Biochemist: A phenylalanine sits among charged side chains on a helix of our target, an ABC transporter substrate-binding protein from Spirochaetota.

The target sequence is: MAVDKHINYFELEKACQKPGCPLCRIIRDRSWRYLDNMLFEHVSDRGFRALHRQAGGFCPEHSAKLVNFRDGLAVAILGRDILEDRIRHFKSRKPWRPRGTCPICLERKRIEQEYLSFLLEVGEERPDDRALIQWFTASEGLCAPHYGMLLELKKRPPRWLVQFQEDKFSRLMERVNRFIELSAYGRQQEFAALPEADKLVWKELARTLRGSGDAEKEE

The starting nanobody is: DVQLVESGGGLVQAGGSLRLSCAASGFTSNYRIAYWGRQAPGKGREWVSGIIVETGDTAYASSVKGRFTISRDNAKNTLYLQMNNLKPEDTALYYCARYTDYFLERKDYWGQGTQVTVSS

The predicted pose of the binder on its target:
């Protein structure tokens, strides 16, 4: 195993052991770690402050995450940068056009490209790759948005991955149809006999269509 | 300056045990993963075992799972690798490493390694 790939195997193994798209989970965990590190080490860092100002602050989703850390001083310091820039710009009476992207959104894009490209290289020849395939196919697999991104990459995905994802989506459709059918009046006994996962399939469907994203609570 | 110094290598007979240590100094950055790698003569580098600092979650290469145990002593800033039931194919230069993803940079730091030789 090449040293530069071992982190990807490690993170995917951990993420596949939990509900939801493994890539969404890696992104969520890194987003929280990014904010945590920023609050304790980066708030006075000139490089980070400049990136944050260029973006015009974090996007609404990541701004909400920052407030949840309950660090009023950090929120005030970062927010003051943005407010100062906005006040100065209002006096110019010109359109305000930040020149950058939310730094946490940039990290999300990097993680997506890294792991989707990594999955494209996973074959059946190496023992470590065969182990990864076992973990991955035991998980919920990629959500619809991330599978869509994978299909848009220039390199064709490996057959095992396409087959797994298509089978997973087809089986999810079948389970959703069964849930809807058995929710009809007079079928309460049949519904009660469903596996617990199938009684909650609507949660899995929602995660699959949207991804878990940066949601704070697992489902 | 970041320095990682491995120790505890040596010559051991097959079936024996060794405990490797990796002392870190000058390390002030938050880091995410500490791990061990090895390089046998004439072969490429191989990942052996890692531990996630925050959670203590561990993983092992299939070739060493069940025989090797990674651990940390946070107070001493030291990473360990307990190697049991050693086999001749475990002969390699063992090095420790730290992986960071601090401030949008992904960076690995490595030690120089300690030699482990397992005789028949």
């Amino acid at each position: 195993m090449a040293v530069d790939k071992h982190i990807n195997y490690f993170e995917l193994e951990k993420a596949c052991q939990k509900p939801g798209c493994p890539l969404c989970r890696i992104i969520r965990d890194r987003s929280w770690r990014y904010l945590d590190n920023m609050l304790f080490e980066h708030v006075s860092d000139r490089g980070f402050r400049a990136l944050h100002r260029q973006a015009g602050g974090f996007c609404p989703e990541h701004s909400a995450k920052l407030v949840n850390f309950r660090d009023g001083l950090a929120v005030a310091i970062l927010g003051r940068d943005i407010l100062e820039d906005r006040i100065r710009h209002f006096k110019s009476r010109k359109p305000w056009r930040p020149r950058g992207t939310c730094p946490i959104c940039l990290e999300r894009k990097r993680i997506e490209q890294e792991y989707l490209s990594f999955l494209l290289e996973v074959g059946e020849e190496r023992p470590d790759d065969r182990a990864l395939i076992q973990w991955f196919t035991a998980s919920e697999g990629l959500c619809a948005p991330h599978y869509g991104m994978l299909l848009e990459l220039k390199k064709r995905p490996p057959r095992w991955l396409v087959q797994f994802q298509e089978d997973k989506f087809s089986r999810l459709m079948e389970r959703v149809n069964r849930f809807i059918e058995l929710s009809a009046y007079g079928r309460q006994q049949e519904f009660a006999a469903l596996p617990e996962a199938d009684k909650l399939v609507w949660k899995e469907l929602a995660r699959t269509l949207r991804g878990s994203g940066d949601a704070e609570k697992e489902e | 300056d970041v320095q990682l110094v491995e120790s505890g290598g040596g010559l051991v007979q097959a079936g024996g045990s060794l405990r490797l240590s990796c002392a870190a100094s000058g390390f002030t950055s938050n880091y995410r993963i500490a791990y061990w790698g090895r390089q046998a003569p004439g072969k490429g580098r191989e990942w052996v075992s890692g531990i996630i600092v925050e959670t203590g979650d561990t993983a092992y290469a299939s070739s060493v799972k069940g025989r090797f145990t990674i651990s940390r002593d946070n107070a001493k800033n030291t990473l360990y690798l307990q190697m049991n039931n050693l086999k001749p194919e475990d002969t390699a230069l063992y090095y420790c490493a730290r992986y960071t993803d601090y401030f949008l940079e992904r960076k690995d730091y490595w030690g120089q390694g300690t030699q482990v030789t397992v005789s028949s």

Structural biologist: Structures here are computed rather than measured, as is each verdict on whether an edit helps, harms or preserves binding. Numbering is sequential along each chain, without an antibody scheme. Each round edits the parent sequence, the best nanobody so far.

Biochemist: What do Asp101 to Pro and Arg106 to Glu do in CDR3?

Structural biologist: They are expected to reduce affinity. Proline restricts the backbone and glutamate reverses a charge, but neither parent nor variant docks reliably, so contacts cannot explain the result.

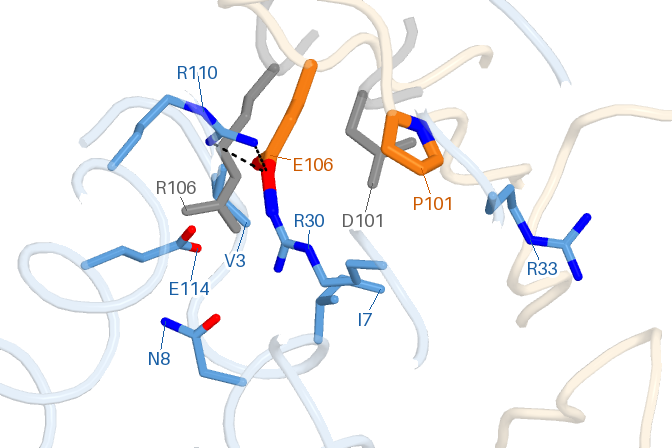
Arg106 to Glu and Asp101 to Pro, with old side chains gray, new ones orange, and target residues, including Arg30 and Arg110, blue. Each close-up shows one of several predicted models, with close polar atoms joined by dashes; the discussion ignores those that don't recur across predictions.

Biochemist: And Tyr35 to Phe, Ile51 to Glu and Tyr102 to Ile, one per CDR?

Structural biologist: That variant comes out behind in the prediction. Two hydroxyls disappear and a hydrophobic position becomes charged, with the placement still uncertain.

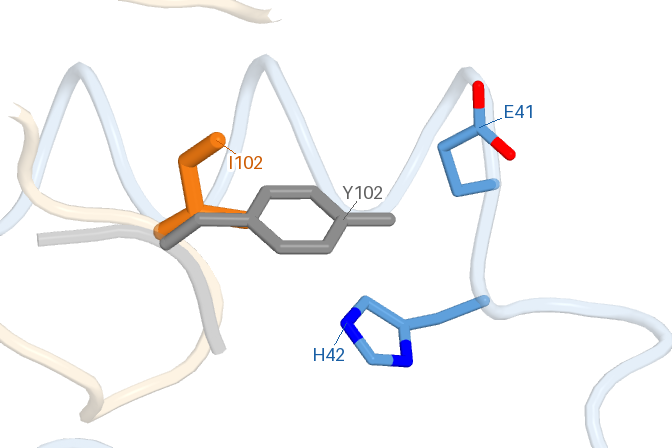
Tyr102 to Ile, with target Glu41 and His42.

Biochemist: Gly50 to Ile and Thr58 to Leu in CDR2?

Structural biologist: Inferior by the score. Both add greasy bulk without settling the nanobody's orientation.

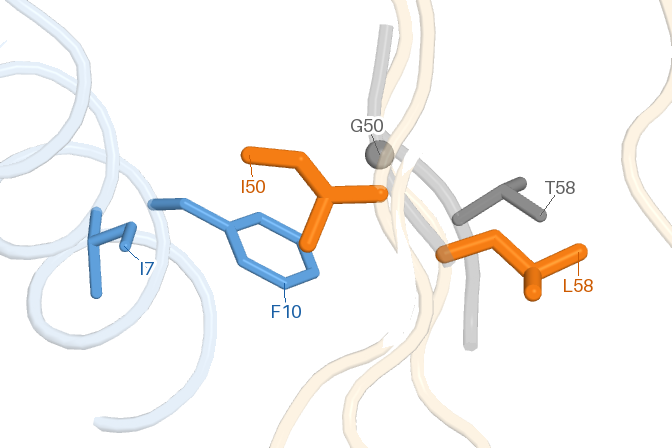
Thr58 to Leu and Gly50 to Ile, with target Ile7 and Phe10.

Biochemist: How about Ile33 to Met, Ile52 to Phe and Phe103 to Tyr?

Structural biologist: This is expected to be a weaker binder. CDR1 gains a flexible side chain, CDR2 a ring and CDR3 a hydroxyl, but their partners are unresolved.

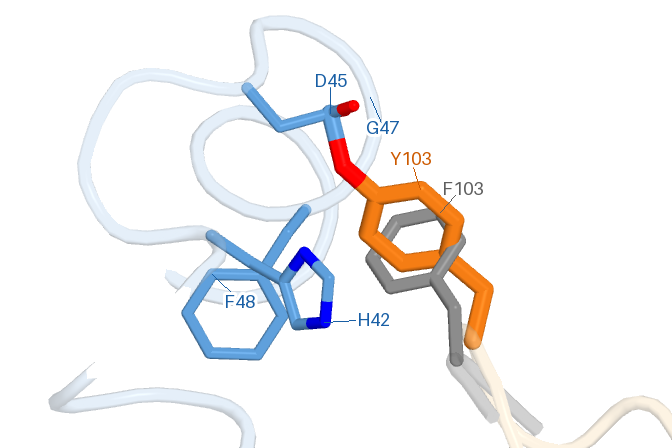
Phe103 to Tyr, with target His42 and Phe48.

Biochemist: Tyr102 to Val and Leu104 to Phe?

Structural biologist: Predicted affinity is about unchanged, so the parent sequence stays. An aromatic ring effectively moves along CDR3, and docking remains doubtful.

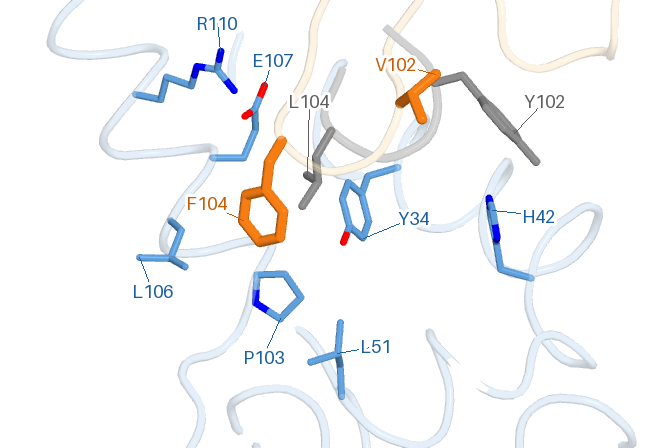
Leu104 to Phe and Tyr102 to Val, with target Tyr34 and His42.

Biochemist: What of Tyr31 to Asn, Tyr35 to Pro and Arg106 to Lys?

Structural biologist: They fall behind in the prediction. CDR1 loses two rings while position 106 stays positive, with no dependable contacts to interpret.

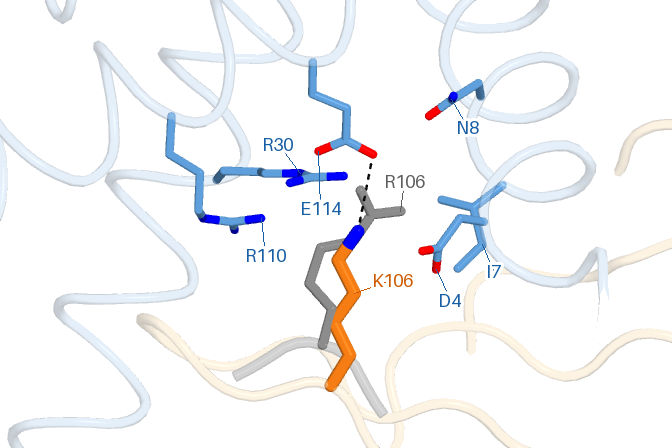
Arg106 to Lys, with target Arg30 and Arg110.

Biochemist: Arg32 to Asn, Gly50 to Ala and Asp101 to Asn?

Structural biologist: Affinity is expected to drop. CDR1 and CDR3 each lose a charge and CDR2 gains a methyl group; the complex remains ill defined.

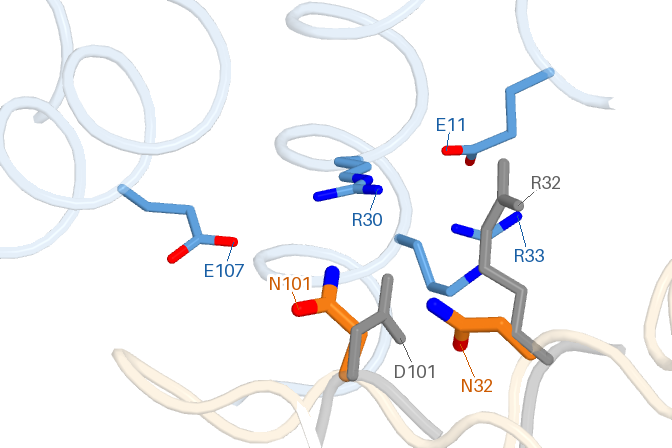
Asp101 to Asn and Arg32 to Asn, with target Glu11, Arg30 and Arg33.

Biochemist: Asn30 to His in CDR1, with Tyr102 to Phe?

Structural biologist: The pair is inferior by the score. It adds an imidazole and removes a hydroxyl, but the geometry is too uncertain to say which matters.

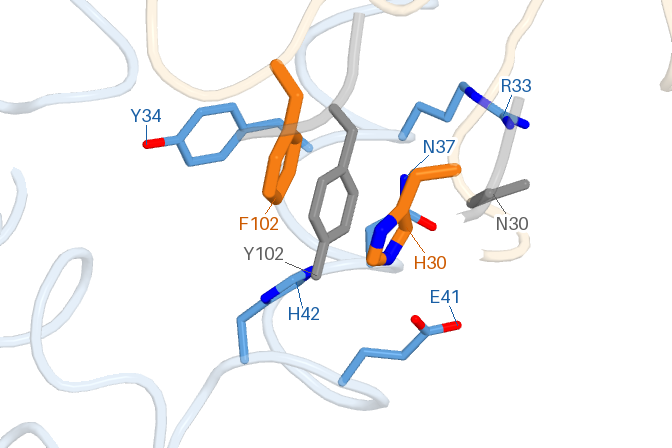
Asn30 to His and Tyr102 to Phe, with target Asn37 and Glu41.

Biochemist: And Ile33 to Met, Thr55 to Leu and Asp57 to Phe?

Structural biologist: A weaker binder is expected. Making CDR2 more hydrophobic yields no convincing fit.

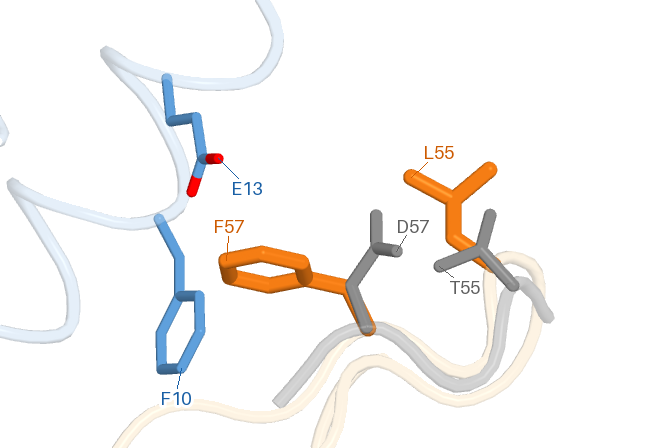
Asp57 to Phe and Thr55 to Leu, with target Phe10 and Glu13, the old binder laid onto the new pose.

Biochemist: Ile33 to Tyr, Gly50 to Leu and Tyr99 to Asn?

Structural biologist: This round comes out behind in the prediction. CDR1 and CDR2 gain bulk while CDR3 loses a ring, again without a trustworthy interface.

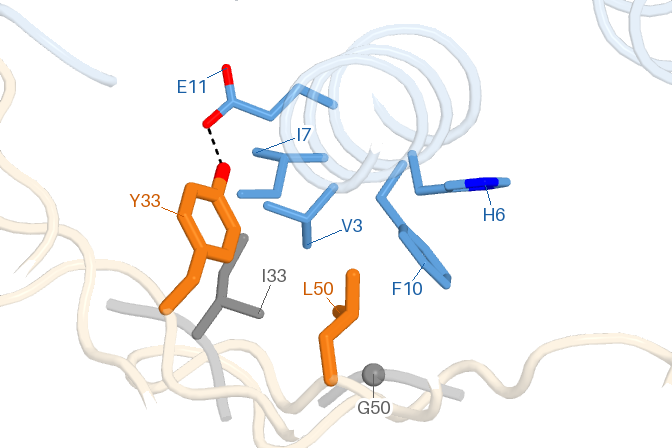
Ile33 to Tyr and Gly50 to Leu, with target Ile7 and Phe10.

Biochemist: Asn30 to Tyr, Ile33 to Trp and Glu54 to Trp?

Structural biologist: They are expected to reduce affinity. Large aromatics in CDR1 and CDR2 offer surface to bury, yet find no definite placement.

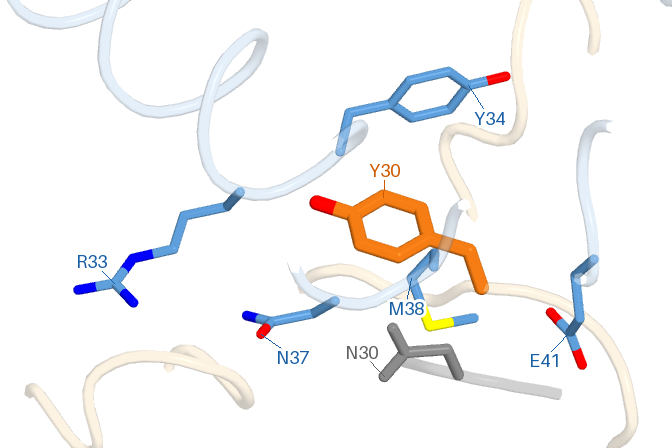
Asn30 to Tyr, with target Arg33, Tyr34 and Asn37.

Biochemist: Arg106 to Tyr and Asp108 to Thr in CDR3?

Structural biologist: They are expected to enhance affinity greatly, and this becomes the parent sequence. The nanobody now has a defined pose, in which its Tyr106 lies against and hydrogen bonds to target Arg30, Glu107 and Arg110. Binder Thr108 makes no consistent contact. Removing a positive charge beside two target arginines plausibly helps, though neither edit is tested alone.

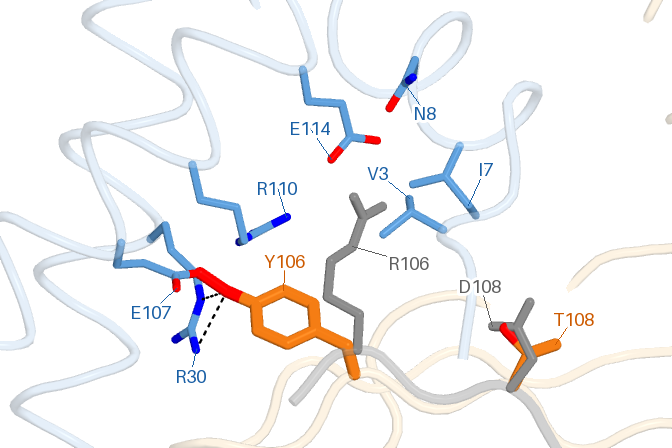
Arg106 to Tyr and Asp108 to Thr, with target Arg30, Glu107 and Arg110.

Biochemist: Ile51 to Arg and Ala59 to Lys in CDR2, plus Tyr102 to Met?

Structural biologist: Inferior to the new parent by the score. Position 51 still grazes target Phe10, while Lys59 keeps alanine's contact with that ring and adds a salt bridge to target Glu13. However, Tyr102 rests on target Asn37 and hydrogen bonds to target Glu41 and His42, whereas methionine merely brushes the asparagine. Backbone hydrogen bonds to target Lys14 and Arg30 also vanish, and these losses may outweigh the bridge.

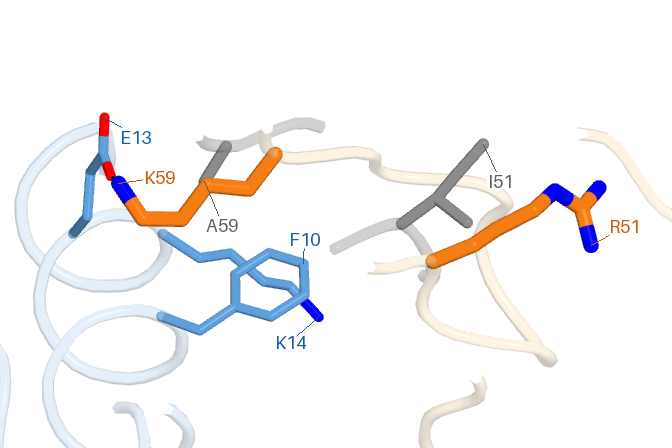
Ala59 to Lys and Ile51 to Arg, with target Phe10, Glu13 and Lys14.

Biochemist: What about Tyr102 to Lys and Tyr106 to Asp?

Structural biologist: That is expected to be a weaker binder. Asp106 forms salt bridges with target Arg30 and Arg110, but sits near the target's negative Glu107. Lys102 abandons tyrosine's partners, and the CDR3 backbone loses hydrogen bonds to target Arg30 and Asn37. The new charge pairs apparently cannot compensate.

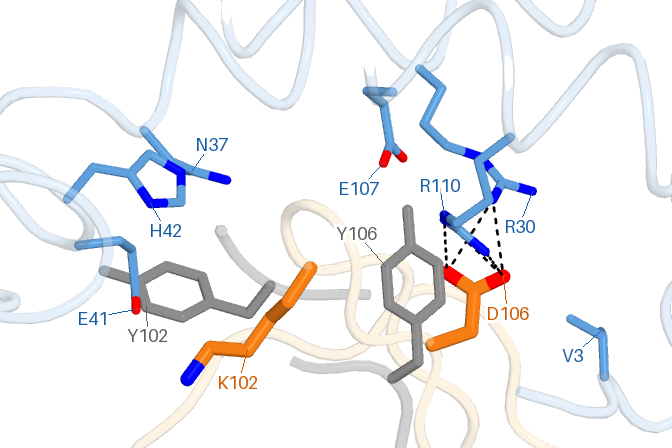
Tyr106 to Asp and Tyr102 to Lys, with target Arg30, Glu41 and Arg110.

Biochemist: Ile52 to Phe, Thr58 to Trp and Tyr106 to Gln?

Structural biologist: These come out far behind in the prediction. Phe52 keeps contact with target Phe10 and reaches neighboring Glu11, but Trp58 loses threonine's backbone hydrogen bond to target Lys14. Of tyrosine's partners, Gln106 retains only target Arg110. Loosening CDR2 and CDR3 together may explain the large drop.

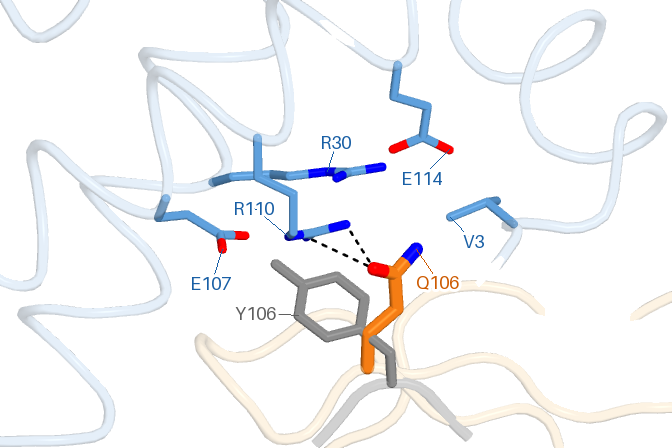
Tyr106 to Gln, with target Arg30, Glu107 and Arg110.

Biochemist: Arg32 to Tyr in CDR1 and Tyr99 to Phe in CDR3?

Structural biologist: Reduced affinity is expected. Tyr32 removes a positive charge beside target Arg33, but trades a salt bridge with target Glu11 for a hydrogen bond. Phe99 still leans on target Ile7 and also meets target Arg30. Binder Glu54 gains a bridge to target Arg33, yet CDR3 loses backbone hydrogen bonds to target Arg30 and Asn37, perhaps the greater cost.

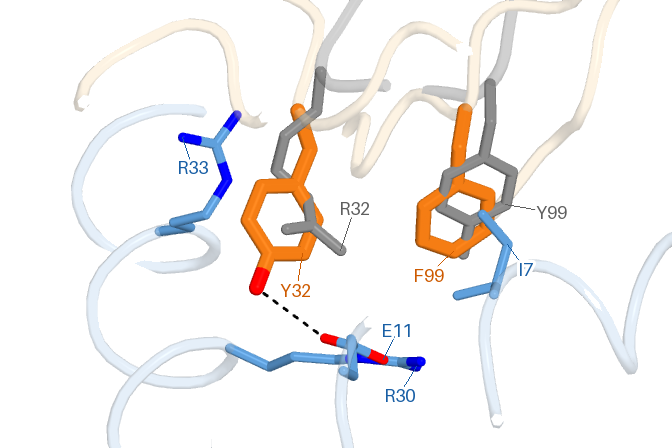
Arg32 to Tyr and Tyr99 to Phe, with target Ile7, Glu11 and Arg33.

Biochemist: Ile51 to Val and Tyr106 to Trp?

Structural biologist: The variant is inferior by the score. Position 51 hardly meets the target either way. Trp106 spreads onto target Val3, Ile111 and Glu114, but lacks tyrosine's hydrogen bonds to the arginines, and binder residues 102 and 103 lose hydrogen bonds too. Extra surface seems a poor substitute for those polar contacts.

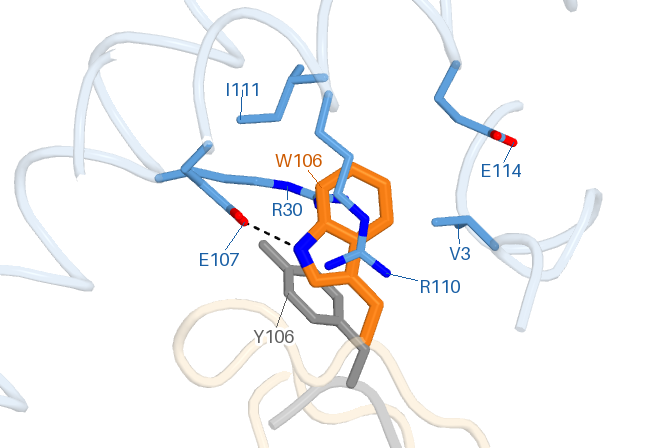
Tyr106 to Trp, with target Arg30, Arg110 and Ile111.

Biochemist: Ile52 to Glu, Tyr106 to Glu and Lys107 to Ser?

Structural biologist: This comes out ahead in the prediction and becomes the parent sequence. Glu52 preserves isoleucine's packing against target Phe10 and adds a salt bridge to target Lys14, which binder Asp57 now bridges too. Glu106 replaces tyrosine's hydrogen bonds with salt bridges to target Arg30 and Arg110, despite target Glu107 nearby. Binder position 107 has no lasting contact before or after. Some hydrogen bonds elsewhere are lost, so matching charges on both loops probably compensates, though no single edit can take the credit.

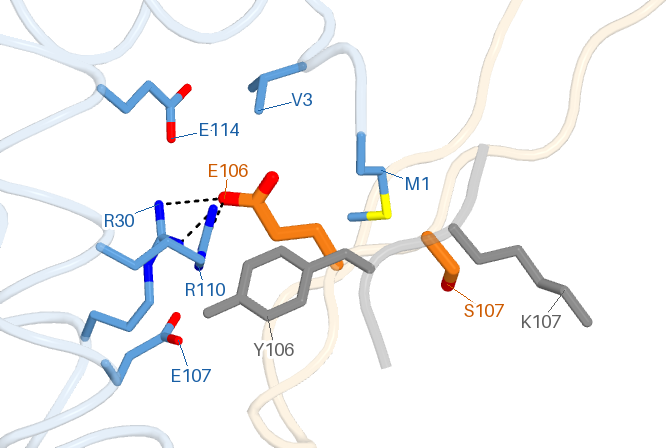
Tyr106 to Glu and Lys107 to Ser, with target Arg30, Glu107 and Arg110.

Biochemist: Which design leads overall?

Structural biologist: That one, carrying Ile52 to Glu, Arg106 to Glu, Lys107 to Ser and Asp108 to Thr. It is expected to be a far stronger binder than the start, with moderate confidence in its modelled interface.

Its sequence is: DVQLVESGGGLVQAGGSLRLSCAASGFTSNYRIAYWGRQAPGKGREWVSGIEVETGDTAYASSVKGRFTISRDNAKNTLYLQMNNLKPEDTALYYCARYTDYFLEESTYWGQGTQVTVSS

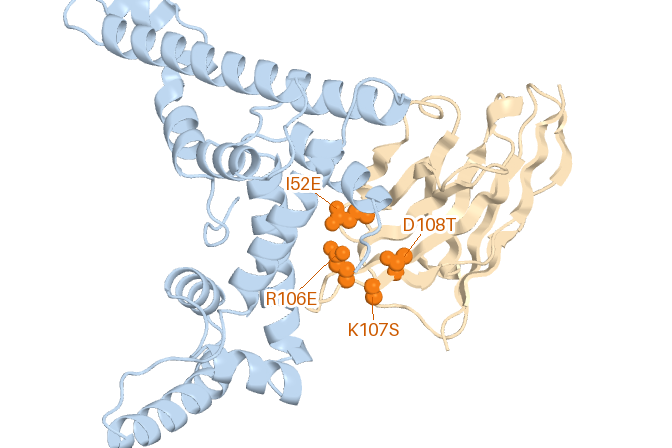
The whole complex, target pale blue and binder pale orange, with side chains that differ from the start as orange spheres.

Biochemist: So what does this target want from a binder?

Structural biologist: The predictions favor a hydrophobic patch supported by complementary charges. Binder Ile33, Tyr35, Ala59, Tyr99 and framework Trp47 cover the target helix bearing His6, Ile7 and Phe10. Acidic side chains at binder positions 52 and 57 meet target Lys14, binder Asp101 pairs with target Arg30 and Arg33, and binder Arg32 pairs with target Glu11.

At binder position 106, they favor glutamate or tyrosine engaging target Arg30 and Arg110. Context matters, since glutamate there falls behind alongside Pro101, as does aspartate alongside Lys102. That suggests preserving the neighboring loop, with Asp101 in place, Tyr102 against target Asn37 and Phe103 against target His42.

They disfavor a positive charge at binder position 106, replacing Tyr102 with methionine or lysine, and adding hydrophobic bulk to CDR1 and CDR2, although each of these lessons is inferred from edits made in combination.